Biochemist: An aspartate on one of the target's helices has several nanobody side chains gathered around it. The target is a resolvase HTH domain-containing protein.

Target sequence: MSKNAFEKLIDDTGIKRKVIAERLDISRSSLYKKAKNPRKMGTDEMAEFADVLGIDTEAVFNAILKT

Starting nanobody: DVQLVESGGGLVQPGGSLRLSCAASGRTDDLDAMGWFRQAPGKEREFIGAINFDDDDIVYALSEKGRFTISRDNSKNTLYLQMNSLRPEDTAVYYCAANSGESPPDQGYSYWGQGTLVTVSS

Predicted starting complex, target first:
């Protein structure tokens, strides 16, 4: 129901969840689980998210730390 | 409903600067975020950056890091895009976008302005 800081960052980029899942080559369900608990992601996954979103990896890392 | 109107576009020389404005009107009291996008002829719309109104955090597209600055005037519901060191490749229609608490989640931005043309040319 409530969004965490990482989910808000994703929304701020304006990229739809369907497109993000396609670019990451994962299901939308897997994307939902990752976004809800992003602290479980490794640094390689964080970098991949940043690349797909077109933003600095630092922005992704900082949003995750706020979650 | 929210209405967005961009202004400040025009012709500018390479290396020059330009400040775009986006005035938001209507039901603006529950806006969650505003952002800037651009679209050059024949290209897909490109994210530039956005501000989140919950915490005033700003995110920039990696490609525009260091040249563009987003700010806002809280009293006037106005978002700004300061563009420096402009290049011919920055020529595009620039769009302001916004979401509110009523916007559908994870569907992209719900409200869009008409765009303002920026031309960078000798």
């Amino acid at each position: 129901m409530s969004k965490n800081a990482f989910e808000k960052l994703i929304d701020d980029t304006g990229i739809k969840r369907k497109v993000i899942a396609e670019r990451l080559d994962i299901s939308r369900s897997s994307l939902y689980k990752k976004a809800k608990n992003p602290r479980k992601m490794g640094t390689d996954e964080m970098a991949e998210f940043a690349d797909v979103l077109g933003i600095d990896t630092e922005a992704v890392f900082n949003a995750i730390l706020k979650t | 409903d929210v209405q967005l109107v961009e202004s400040g576009g025009g012709l500018v020389q390479p290396g020059g600067s330009l400040r775009l404005s986006c005035a938001a009107s209507g039901r603006t009291d529950d806006l969650d975020a505003m952002g800037w996008f651009r679209q050059a002829p024949g290209k897909e719309r490109e994210f530039i950056g956005a501000i989140n109104f919950d915490d005033d955090d700003i995110v920039y597209a990696l490609s525009e890091k260091g040249r563009f600055t987003i700010s806002r005037d809280n009293s006037k519901n106005t978002l700004y895009l300061q563009m420096n060191s402009l290049r011919p490749e920055d020529t595009a229609v620039y769009y302001c976008a916004a979401n509110s608490g009523e916007s559908p989640p994870d569907q992209g931005y719900s409200y869009w302005g008409q765009g303002t043309l920026v031309t960078v040319s000798s």

Numbering sequentially along each chain, with no antibody scheme, what sits where?

Structural biologist: That aspartate is D12, and the binder's F47, A50, N52 and Y109 surround it. Nearby, acidic CDR2 residues pair with the target's K8 and K66. These structures are computed, and each swap's effect is inferred from how a prediction rates the interface, with nothing measured.

Biochemist: The first round is Y to L at position 109, in CDR3. What happens?

Structural biologist: It ranks far lower than the start, which stays the running best. Y109 lies against the target's D12 and G14 and hydrogen-bonds to the D12 backbone. Leucine has neither the ring nor the hydroxyl, and with it the nanobody cannot be placed reliably.

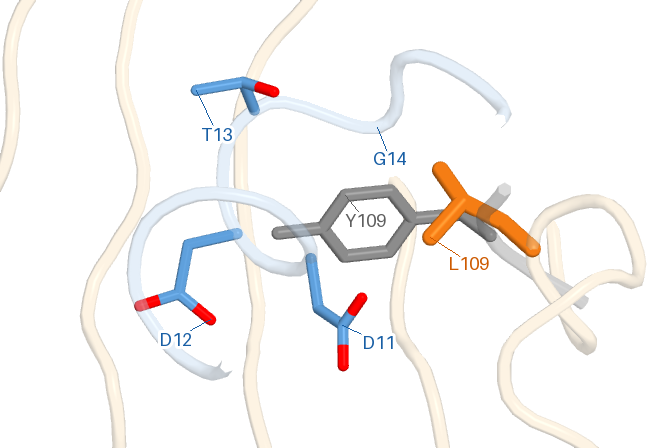
Y to L at position 109, laid onto the earlier pose, with the old side chain gray, the new one orange and target residues D11 to G14 blue. Only one of the repeated predictions is pictured each time, with dashes for its possible hydrogen bonds; the text follows the consensus of the predictions, so the two can differ.

Biochemist: What about A to L at position 33, in CDR1?

Structural biologist: The two rank about level, so alanine stays. A33 only grazes the target's D12. Leucine finds no consistent partner, and the nanobody adopts a different pose, so the added bulk brings no evident benefit.

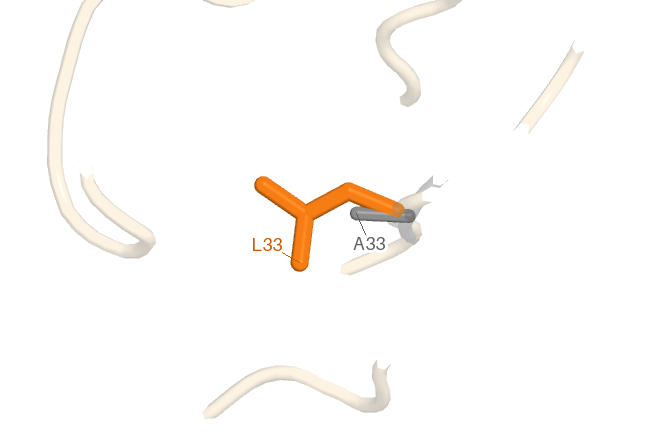
A to L at position 33, with the old binder laid onto the new pose and no target residue near enough to draw.

Biochemist: And D to F at position 106, in CDR3?

Structural biologist: That is predicted to stabilize the complex greatly, and it becomes the running best. Aspartate rests only against the target's R17. Phenylalanine reaches E7, I10, R17 and A35, with backbone hydrogen bonds to D11 and R17. The binder's S103 and P105 also pick up the target's K3, though N52 loses its packing against D12. The ring probably covers nonpolar surface that a short, charged side chain cannot use.

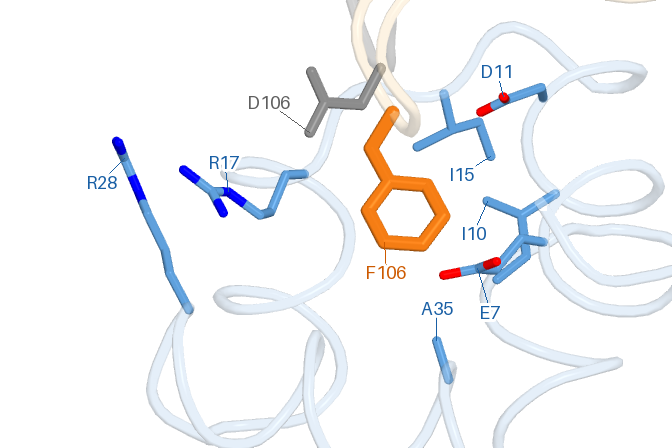
D to F at position 106, among target residues including E7, I10, D11, R17 and A35.

Biochemist: With F106 in place, how does Y to K at position 109 fare?

Structural biologist: It is a much poorer predicted binder and is dropped. Lysine could in principle pair with the target's D12, but no dependable pose emerges. A flexible, charged chain apparently cannot replace tyrosine's packing and its bond to the backbone.

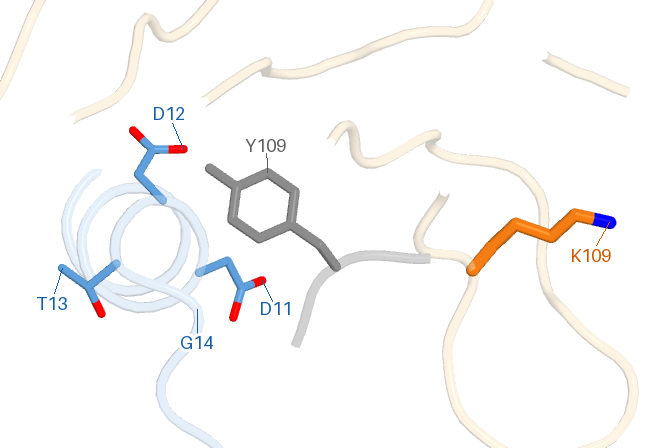
Y to K at position 109, laid onto the earlier pose beside target residues D11 to G14.

Biochemist: What does D to V at position 57 do in CDR2?

Structural biologist: It comes out ahead in the prediction and joins F106 in the running best. Aspartate forms a salt bridge with the target's K66, whereas valine hardly brushes it, so the contacts don't explain the gain. One possibility is relief of charge crowding beside the binder's D54, D55 and D56.

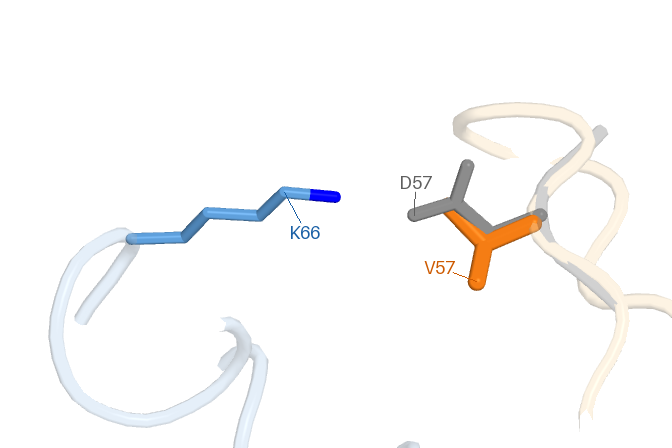
D to V at position 57, with the target's K66.

Biochemist: How about Y to R at position 109?

Structural biologist: That scores far below the running best, so tyrosine stays. Arginine has a flat end and can donate hydrogen bonds, yet the binder's placement becomes uncertain. Its shape or charge presumably suits the spot beside the target's D12 and G14 poorly.

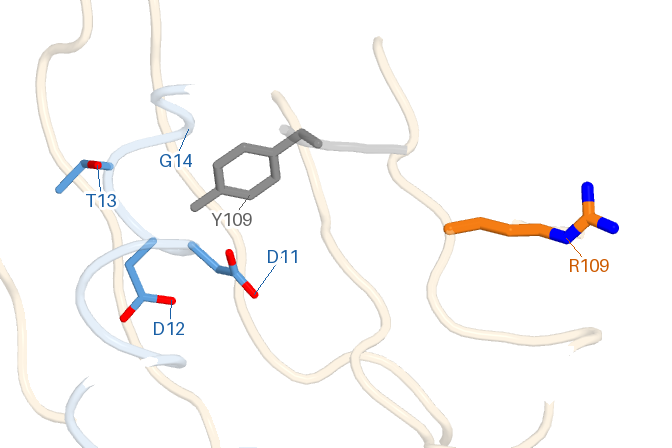
Y to R at position 109, overlaid on the earlier pose with target residues D11 to G14.

Biochemist: This round is V to Y at position 59, in CDR2. Where does it rank?

Structural biologist: Far lower, and valine is kept. V59 nestles against the target's L9 and I55, both hydrophobic. Tyrosine keeps L9 and touches the target's D12 and A59, but gives up I55. I infer that this patch suits a compact nonpolar group, and that reaching other residues doesn't compensate for a poorer fit.

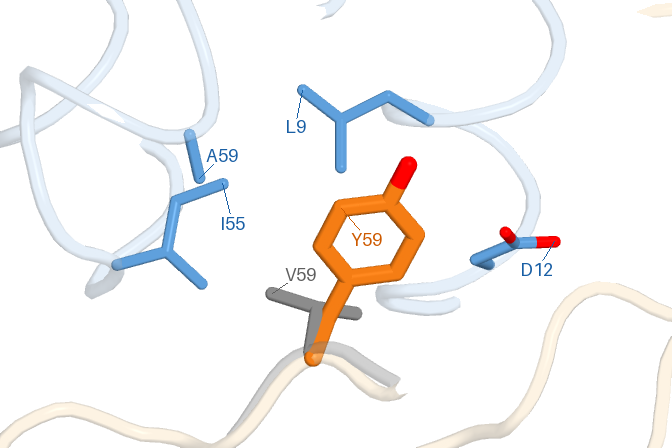
V to Y at position 59, with the target's L9, D12, I55 and A59.

Biochemist: And D to E at position 55, also in CDR2?

Structural biologist: It is a better predicted binder, so E55 is carried forward with V57 and F106. Aspartate makes a salt bridge to the target's K66. Glutamate keeps it, adds a backbone hydrogen bond there, forms a salt bridge to K8, and lies against A5 and K8. The binder's N52 also regains its packing on D12. The charge is unchanged, so the extra methylene's reach is the likely cause.

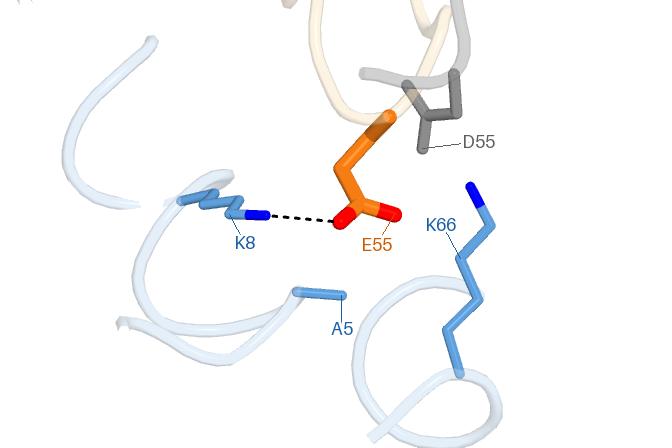
D to E at position 55, with the target's A5, K8 and K66.

Biochemist: What comes of Y to S at position 109?

Structural biologist: The swap is predicted to destabilize the complex severely and is set aside. No trustworthy pose remains. Serine has a hydroxyl, but is probably too short to carry it to the target's D12 backbone, and has no ring to lay against G14.

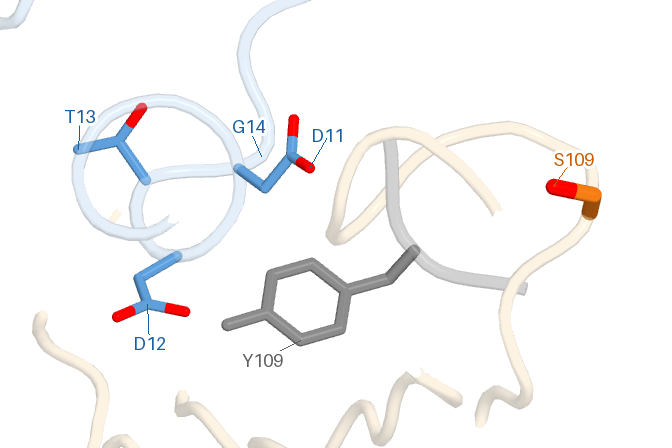
Y to S at position 109, placed on the earlier pose near target residues D11 to G14.

Biochemist: Take N to Y at position 52, in CDR2. How does it compare?

Structural biologist: It falls far behind in the prediction, leaving the running best unchanged. N52 sits against the target's D12 and hydrogen-bonds to it. With tyrosine there is no convincing arrangement of the two proteins, perhaps because the ring cannot fit among the other side chains around that aspartate.

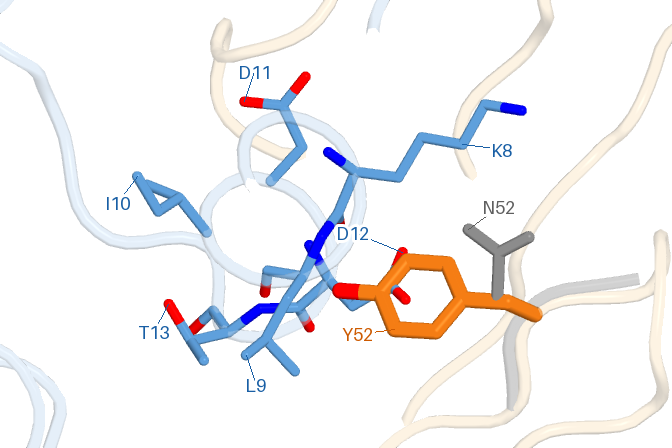
N to Y at position 52, laid onto the earlier pose with target residues K8 to T13.

Biochemist: And N to S at position 52?

Structural biologist: That also ranks far lower, so asparagine remains. The pose is again uncertain, and serine may fall short of the target's D12. With both a larger and a smaller residue behind, the position seems to need asparagine's particular length and amide geometry.

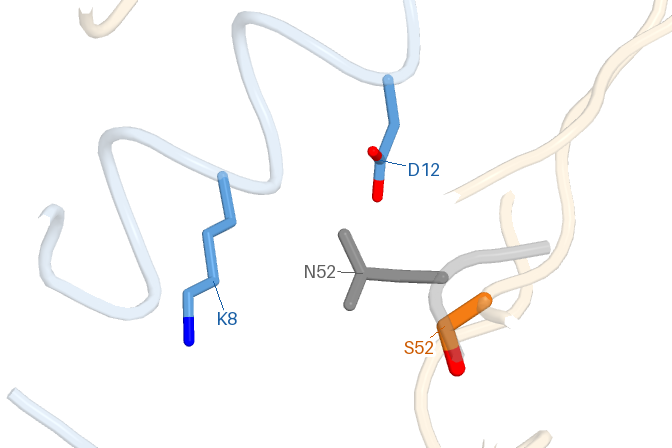
N to S at position 52, laid onto the earlier pose with the target's K8 and D12.

Biochemist: What is the result of E to K at position 55?

Structural biologist: A much poorer predicted binder, which is not kept. Glutamate's contacts with the target's A5, K8 and K66 disappear, and lysine holds on to nothing in their place. Repulsion from those two target lysines is a reasonable explanation.

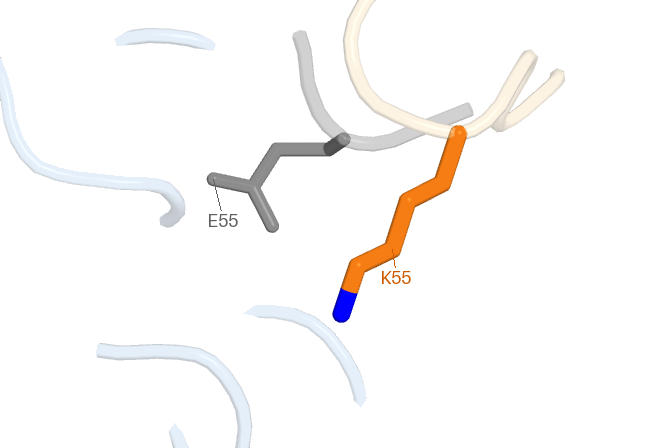
E to K at position 55, with the old binder laid onto the new pose and no target residue near enough to draw.

Biochemist: What about E to L at position 55?

Structural biologist: It roughly ties with the running best, which keeps glutamate. Leucine loses the salt bridges and the backbone hydrogen bond, but still leans on the target's A5 and K8. That suggests negative charge is dispensable here if the side chain packs well, since even a target lysine offers a nonpolar stem.

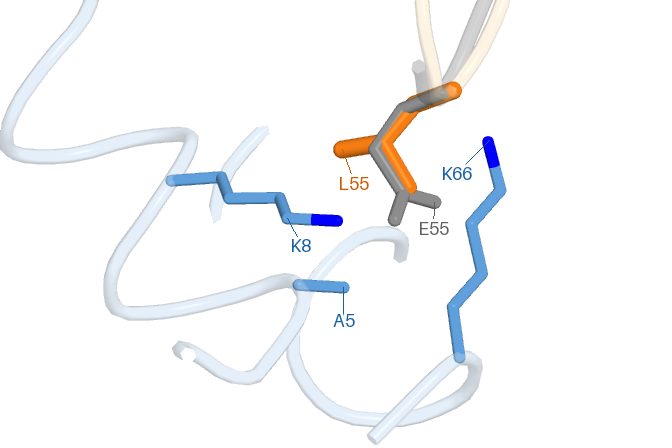
E to L at position 55, beside the target's A5, K8 and K66.

Biochemist: How does V to K at position 57 turn out?

Structural biologist: It scores below the running best, so valine stays. The glancing contact with the target's K66 goes, lysine finds no lasting partner, and the binder's E55 loses its backbone hydrogen bond to K66. A positive charge may unsettle that neighborhood. Neutral valine ranks above both charged residues tried here.

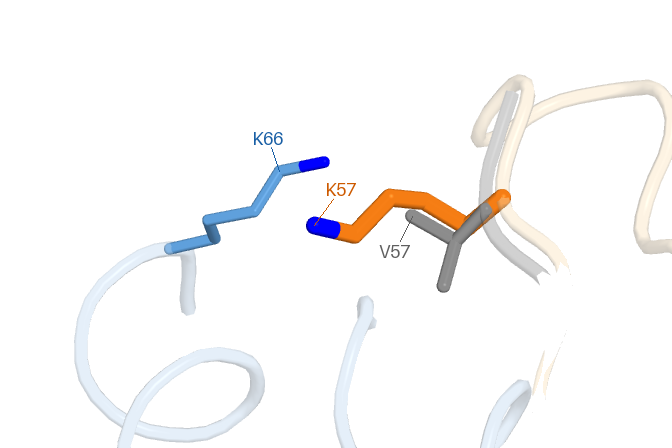
V to K at position 57, with the target's K66.

Biochemist: And Y to F at position 109?

Structural biologist: It comes out far behind in the prediction, and tyrosine is retained. Phenylalanine lacks only the hydroxyl, yet its pose is unreliable too. That points to the hydrogen bond with the target's D12 backbone. Taken with serine, it suggests the position needs ring and hydroxyl together.

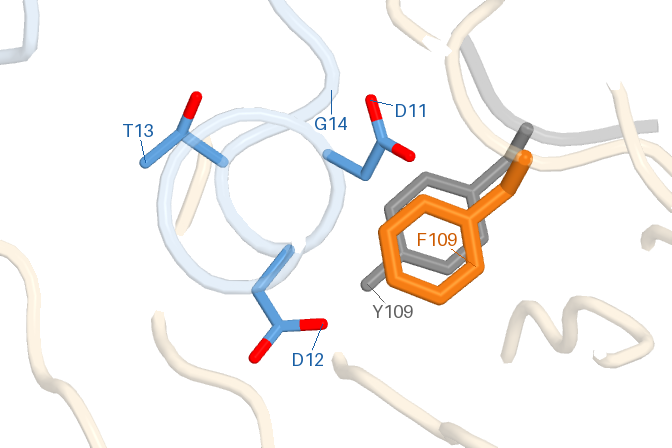
Y to F at position 109, with target residues D11 to G14.

Biochemist: Where does E to G at position 55 land?

Structural biologist: Far lower in the ranking, so glutamate stays. Glycine has no side chain to offer the target's A5, K8 or K66, and the prediction cannot settle on a pose. Unlike leucine, it gives up the packing along with the charge, and it may also loosen the loop.

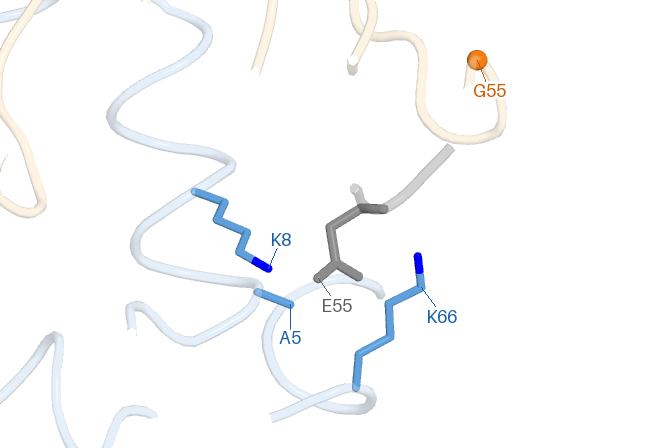
E to G at position 55, laid onto the earlier pose with the target's A5, K8 and K66.

Biochemist: Which design ranks highest overall?

Structural biologist: The one combining D to F at position 106, D to V at position 57 and D to E at position 55. It scores far above the start, and its interface is predicted with confidence.

Its sequence: DVQLVESGGGLVQPGGSLRLSCAASGRTDDLDAMGWFRQAPGKEREFIGAINFDEDVIVYALSEKGRFTISRDNSKNTLYLQMNSLRPEDTAVYYCAANSGESPPFQGYSYWGQGTLVTVSS

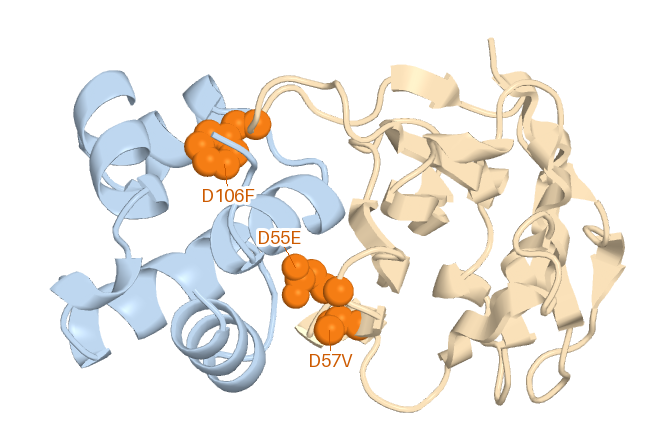
The whole final complex, with the target pale blue, the binder pale orange and the side chains that differ from the start as orange spheres.

Biochemist: So what does this target want from a binder?

Structural biologist: The predictions favor tyrosine at binder position 109 and asparagine at 52, both hydrogen-bonding to the target's D12. They favor phenylalanine at 106, which in this complex lies against the target's E7, I10, R17, L31 and A35, and compact valine at 59 against L9 and I55. Position 55 does best with a side chain that packs against the target's A5 and K8, either glutamate or leucine, and 57 with uncharged valine. The binder's F47, A50 and L62 also line the modelled interface, though no swap tests them.

The predictions argue against replacing Y109 or N52, even with similar residues, and against a bulky ring at 59, aspartate at 106, glycine at 55, or lysine at 55 or 57, close to the target's own lysines.